# Fitting a nanobody to a ribbon-helix-helix protein

This site posed a mixed chemical problem: a largely helical surface where nonpolar side chains sat among arginines, so a binder had to cover hydrocarbon while leaving the charges solvated or paired. The target was a ribbon-helix-helix domain-containing protein from Alphaproteobacteria, and the binder a 124-residue nanobody. All structures and binding effects here were computed, not measured.

Target sequence: MPPAIRKCSVSIAGHATSISLEADFWLALKAIAARRGVSLNALIAGIDSRREGNLSSALRVFVLNDLQALLTAAGFSTDPSPSDLSPDPDPPASSPPG

Starting nanobody: QVQLVESGGGLVQAGGSLTLSCVASGRPLWQYNVGWFRQAPGKEREFVAAIMAFSPDINYADSVKGRFTISRDDAKNTVYLQMNSLKPEETAVYYCAARTTADDPTRPENYYYWGQGTQVTVSS

Here is the predicted structure of the unmutated complex.
Amino acid sequence: MPPAIRKCSVSIAGHATSISLEADFWLALKAIAARRGVSLNALIAGIDSRREGNLSSALRVFVLNDLQALLTAAGFSTDPSPSDLSPDPDPPASSPPG
Amino acid sequence: QVQLVESGGGLVQAGGSLTLSCVASGRPLWQYNVGWFRQAPGKEREFVAAIMAFSPDINYADSVKGRFTISRDDAKNTVYLQMNSLKPEETAVYYCAARTTADDPTRPENYYYWGQGTQVTVSS
Repeated sequence: MPPAIRKCSVSIAGHATSISLEADFWLALKAIAARRGVSLNALIAGIDSRREGNLSSALRVFVLNDLQALLTAAGFSTDPSPSDLSPDPDPPASSPPG
Repeated sequence: QVQLVESGGGLVQAGGSLTLSCVASGRPLWQYNVGWFRQAPGKEREFVAAIMAFSPDINYADSVKGRFTISRDDAKNTVYLQMNSLKPEETAVYYCAARTTADDPTRPENYYYWGQGTQVTVSS
């Protein structure tokens, strides 16, 4: 199935902004906002205020970056030279500096 | 993968001030909740301050409120801890840490990425 593009209006700093993204990216953004404990609008506003390109592109790149951070926290490498140490998040009793 | 490096530690007299920096590479730090923790010899890691990625919420340990200020500079990919009116009991290794979850920001076990630490020594 080709991805469906959905257009939504989001309020950013009191201005309505129209955003078009594939449905899977909208679902991912909603899931990210929930995991981070923030509203979808706050998440998008934060990304918009720091973007270097158009907003739809910045949102897609953010989704990718967040997934990569999750994979690293879960113990999967996202770079060509992964650490030889445990993939698990650092437990509270261990010493974090090497 | 995000790499965190603290700097700005050193020796300071009681009542003095220091600014710590936490510089990130590999990923934009503005996307993370960032915390500062400290650990004195023989003690457990203690929460100092946290700044949230997508919320104006800032948290301070009661012992540092009014004296320490956490801030960020997204252009420099850096989080700062301004420490004023330093006390000798604040001698410790200071660590910055990062996470992407909504869990309690004061618990070290909720942070996935840690720097190597920077030593702060407050002489009486």

Numbering runs sequentially along each chain, not by an antibody scheme. Every replacement was in the nanobody, and "the parent" means the best design at that point.

## Threonine 100 to isoleucine

Thr100, in CDR3, rested against target Arg36. In this variant, predicted binding was stronger than in the parent. Ile100 kept that contact and reached target Ala69 and Leu70, though binder Gln1 left target Thr72. The larger nonpolar side chain probably buried more surface, and it was carried forward.

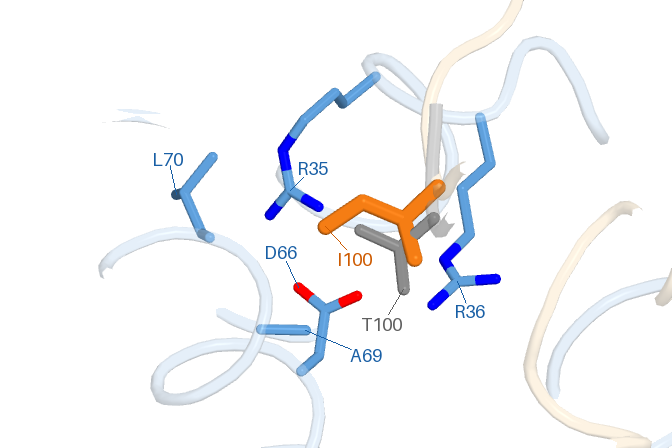
Threonine 100 to isoleucine near target Arg36, Ala69 and Leu70, with the old side chain gray, the new one orange and the target blue. Dashes in these pictures mark polar contacts in a single prediction; only those that persist from model to model count as bonds in the text.

## Glutamine 31 to threonine

Gln31, in CDR1, touched target Phe62 and made a backbone hydrogen bond to Arg36. The replacement hurt predicted binding. Thr31 kept both interactions, and contacts were added elsewhere, so the contacts did not explain the loss.

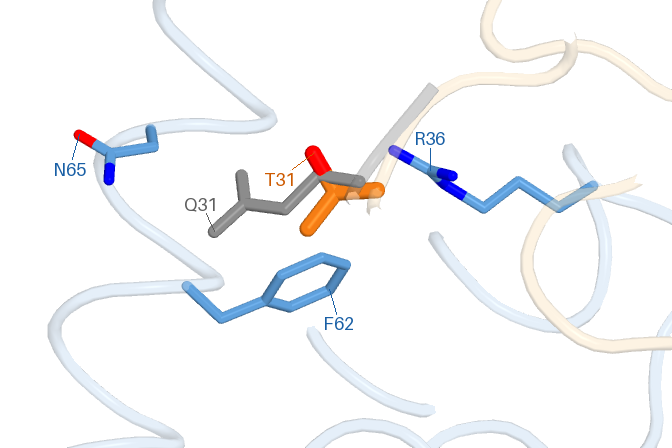
Glutamine 31 to threonine beside target Arg36, Phe62 and Asn65.

## Phenylalanine 54 to isoleucine, tyrosine 113 to histidine

Phe54, in CDR2, sat among target Arg36, Val38, Leu43, Gly46, Ile47 and Phe62. In CDR3, Tyr113 touched target Thr72 and hydrogen-bonded to the Ala69 backbone. The computed consequence was a loss in binding. Ile54 retained only Val38, Leu43 and Phe62, and His113 lost the hydrogen bond. Either could have been responsible.

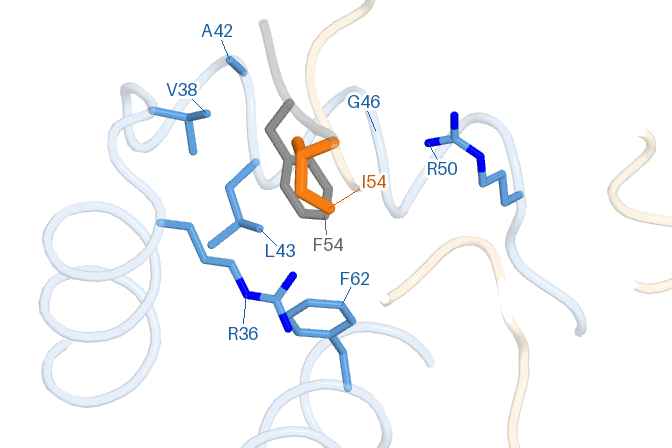
Phenylalanine 54 to isoleucine among target Val38, Leu43 and Phe62.

## Tyrosine 112 to aspartate

Tyr112, in CDR3, lay against target Ala73. Once aspartate was introduced, the modelled interaction remained about as strong. Asp112 still touched Ala73, suggesting that the tyrosine ring was dispensable. The parent was kept.

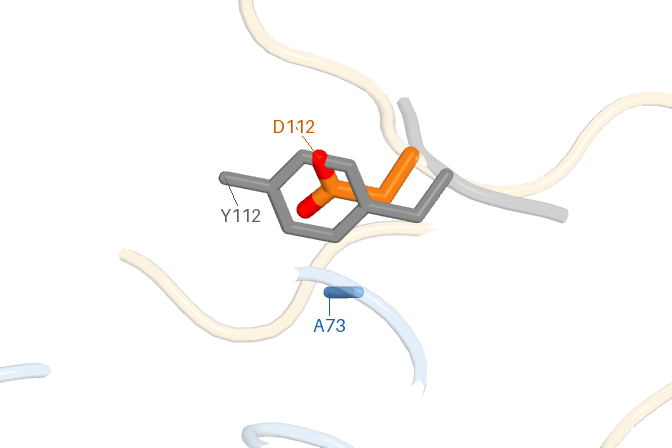
Tyrosine 112 to aspartate beside target Ala73.

## Asparagine 33 to aspartate, tyrosine 112 to phenylalanine

Asn33, in CDR1, had no consistent partner on the target, while Tyr112 touched target Ala73. The prediction for this pair was a gain in affinity. Asp33 found no partner either, and Phe112 stayed on Ala73. Elsewhere, binder Trp30 met target Phe62, binder Tyr113 leaned on target Ala69, and binder Ala53 made a backbone hydrogen bond to target Arg50. The loops may have settled differently, but neither replacement could be credited alone. Both were carried forward.

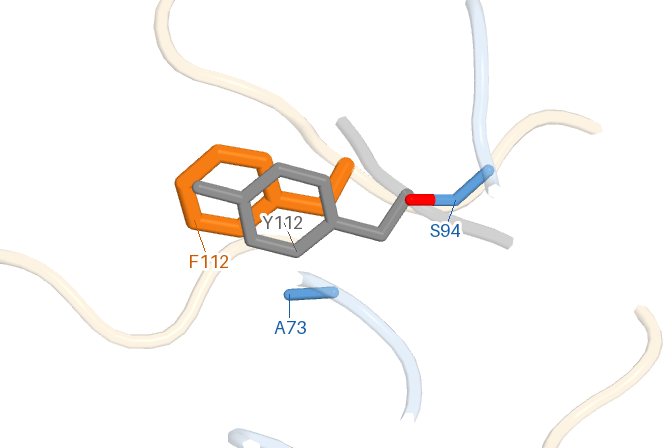
Tyrosine 112 to phenylalanine with target Ala73 and Ser94.

## Phenylalanine 54 to glycine, tyrosine 113 to phenylalanine

Phe54 covered the nonpolar patch around target Leu43, and Tyr113 hydrogen-bonded to the backbone of target Ala69. After these replacements, the nanobody was expected to bind far more loosely. No reliable bound arrangement emerged. Removing a whole ring plausibly cost more than removing a hydroxyl, though the effects were not separated.

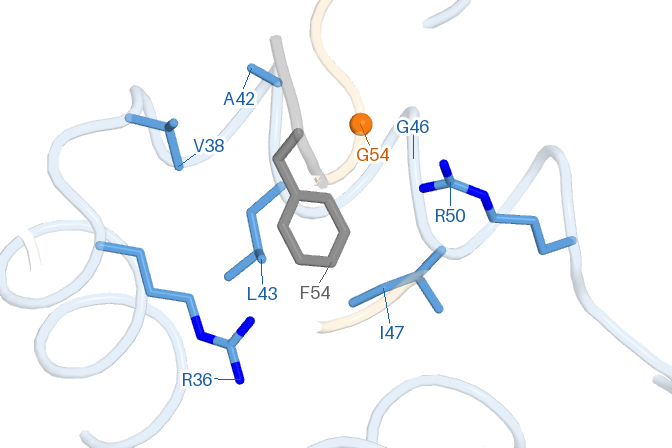
Phenylalanine 54 to glycine, laid onto the parent's pose, near target Val38, Leu43 and Ile47.

## Isoleucine 100 to arginine, alanine 102 to methionine

Both CDR3 residues made backbone hydrogen bonds to target Arg35 and touched Arg36, with Ile100 also reaching Ala69 and Leu70. In this variant, predicted binding was far weaker than in the parent. The complex was too uncertain to assign contacts. A positive charge beside the target's arginines, or crowding at position 102, could have been the cause.

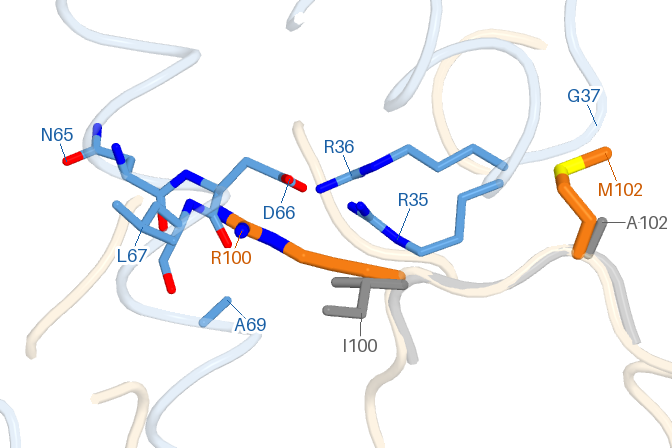
Isoleucine 100 to arginine and alanine 102 to methionine, laid onto the parent's pose, near target Arg35, Arg36 and Asp66.

## Phenylalanine 54 to methionine

The Phe54 ring spanned the patch from target Val38 to Phe62. This replacement badly hurt computed binding and left no trustworthy pose. Hydrophobicity alone was apparently insufficient, perhaps because a flexible chain substitutes poorly for a rigid, flat ring.

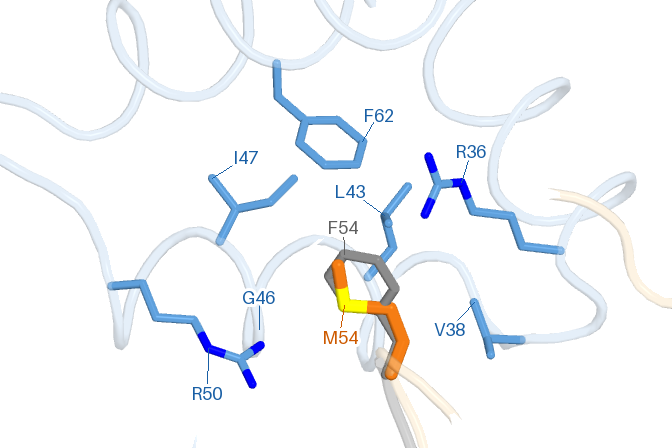
Phenylalanine 54 to methionine among target Val38, Leu43, Ile47 and Phe62.

## Arginine 27 to asparagine, phenylalanine 54 to tyrosine

Arg27, in CDR1, hydrogen-bonded to target Gln68 and Thr78, while Phe54 occupied its usual patch. The predicted result was a loss in binding. Asn27 bonded instead to the backbone of target Asn65, Tyr54 lost target Arg36 and Ile47, and binder Trp30 left target Phe62. The added hydroxyl may have suited the nonpolar patch poorly, but Asn27 could have contributed.

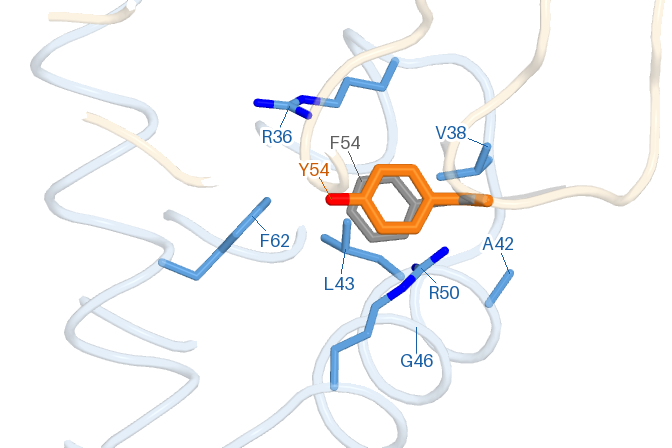
Phenylalanine 54 to tyrosine near target Val38, Leu43, Gly46 and Phe62.

## Phenylalanine 54 to isoleucine

Phe54's target partners included Arg36, Gly46, Ile47 and Phe62. With isoleucine introduced on its own, the modelled interaction weakened. Ile54 lost those partners, touching only target Val38, Ala42 and Leu43. The shorter, branched side chain seemed unable to span the patch.

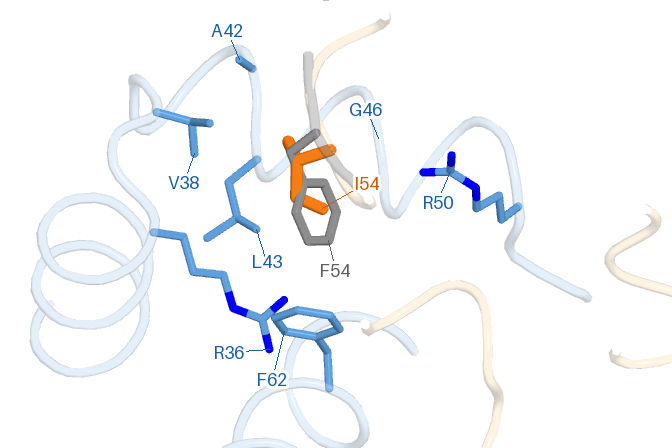
Phenylalanine 54 to isoleucine beside target Val38, Ala42 and Leu43.

## Arginine 27 to serine, phenylalanine 54 to isoleucine

Arg27 bonded to target Gln68 and Thr78, and Phe54 lay across the patch around target Leu43. My read of the prediction was a probable loss in affinity. Ser27 made no lasting contact, and Ile54 held only target Val38, Leu43 and Phe62. A new hydrogen bond from binder Gln31 to target Asn65 apparently did not compensate.

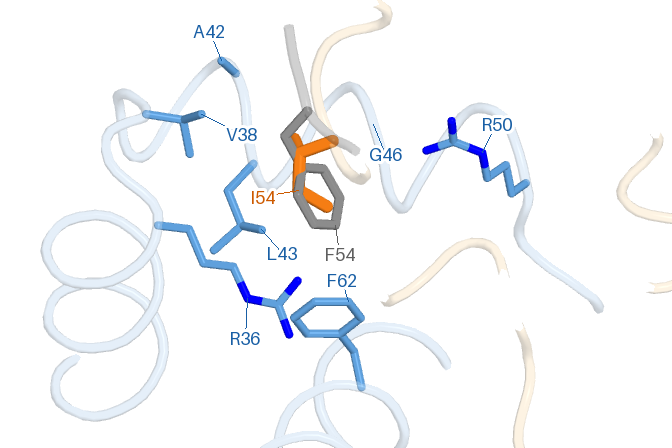
Phenylalanine 54 to isoleucine with target Arg36, Val38, Leu43 and Phe62.

## Glutamine 31 to proline

Gln31 touched target Phe62 and used its backbone to bond with Arg36. After this replacement, the nanobody was predicted to bind much more loosely, with no dependable placement on the target. Proline restricts the backbone and lacks an amide hydrogen, so it may have distorted CDR1.

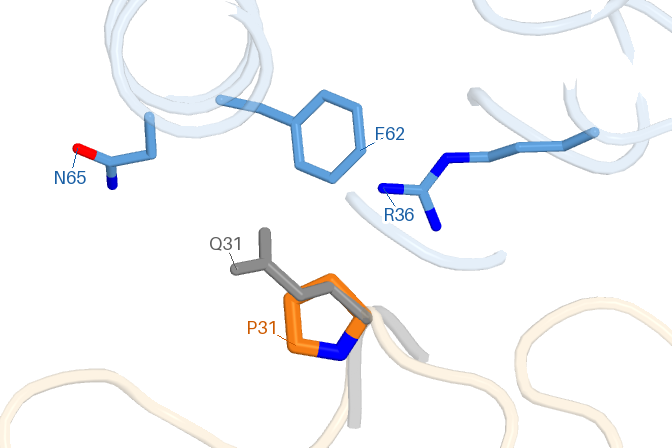
Glutamine 31 to proline near target Arg36, Phe62 and Asn65.

## Arginine 27 to histidine, isoleucine 100 to valine

Arg27 bonded to target Gln68 and Thr78, while Ile100 contacted target Arg35, Arg36, Ala69 and Leu70. In this variant, computed binding was about as strong as in the parent. His27 only grazed Gln68. Val100 kept Arg36 and the backbone bond to Arg35 but lost Ala69 and Leu70. The contacts did not explain why this cost so little. The parent was kept.

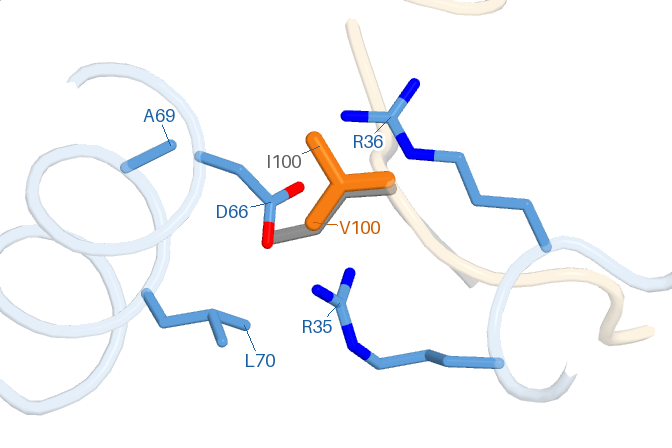
Isoleucine 100 to valine near target Arg35, Arg36, Ala69 and Leu70.

## Alanine 102 to aspartate

Ala102 paired backbone to backbone with target Arg35 and rested on Arg36. The replacement severely hurt predicted binding, and no credible pose remained. Despite the nearby arginines, a carboxylate this close to the target backbone may have been crowded or poorly solvated.

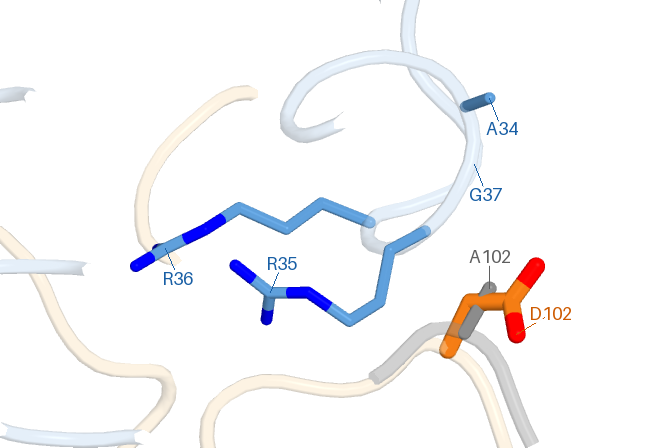
Alanine 102 to aspartate beside target Arg35, Arg36 and Gly37.

## Phenylalanine 112 to leucine

Phe112 touched only Ala73 on the target. The computed effect was a gain in binding. Leu112 contacted target Ala69, Thr72 and Ala73. Binder Arg27 also met target Asn65, while binder Tyr113 left Thr72. Leucine probably nestled better against these small helix residues than a ring did, and it was carried forward.

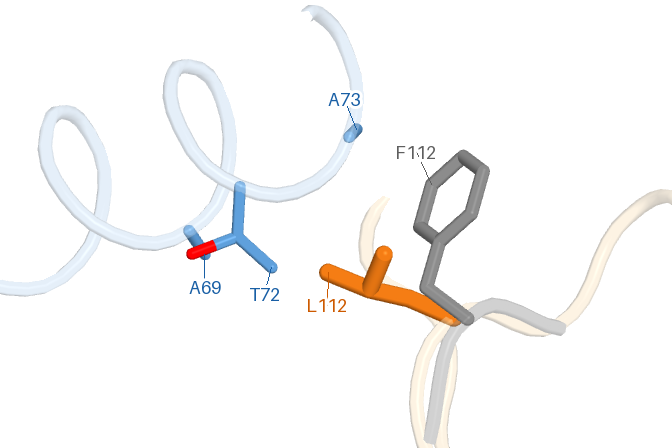
Phenylalanine 112 to leucine, with the old binder laid onto the new pose, beside target Ala69, Thr72 and Ala73.

## Phenylalanine 54 to valine

Phe54 still covered target Val38, Leu43, Ile47, Phe62 and their neighbors. With valine there, the nanobody was expected to bind far more loosely and could not be placed with confidence. Valine was presumably too small for the patch.

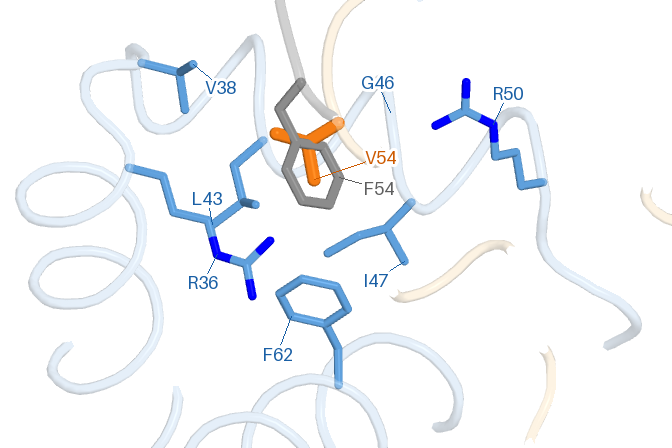
Phenylalanine 54 to valine among target Val38, Leu43, Ile47 and Phe62.

## The resulting design and what the target favored

The best design combined asparagine 33 to aspartate, threonine 100 to isoleucine and tyrosine 112 to leucine. Its predicted binding was far better than that of the starting nanobody, although confidence in the modelled interface was only moderate.

Best design: QVQLVESGGGLVQAGGSLTLSCVASGRPLWQYDVGWFRQAPGKEREFVAAIMAFSPDINYADSVKGRFTISRDDAKNTVYLQMNSLKPEETAVYYCAARITADDPTRPENYLYWGQGTQVTVSS

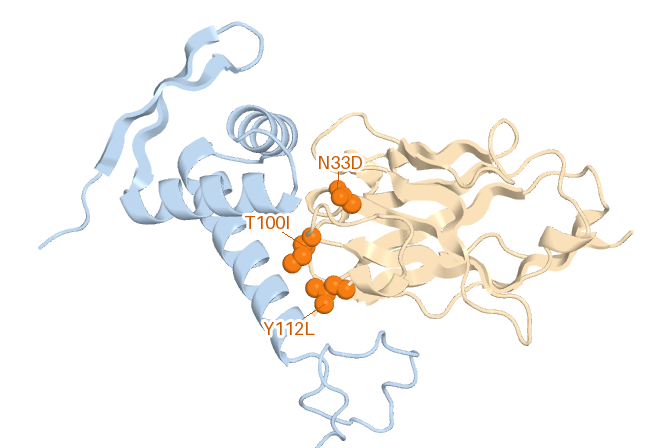
The whole complex, with the target pale blue, the nanobody pale orange and the side chains that differ from the start as orange spheres.

Above all, the predictions favored phenylalanine at binder position 54, covering the target's Val38, Leu43, Ile47 and Phe62. Every variant that replaced it fared worse. In CDR3 they favored branched nonpolar side chains: leucine at 112 against the helix, and isoleucine at 100, with valine tolerated alongside His27. They also favored keeping the small, neutral Ala102 beside the target's Arg35 backbone, and keeping Gln31 in CDR1.

Binder Trp30 and the salt bridge from binder Asp74 to target Arg50 remained in the interface but were never varied, and Asp33 was never tested alone. The clearest things to avoid, by prediction, were non-aromatic side chains at 54, proline or threonine at 31, aspartate at 102, and Arg100 combined with Met102.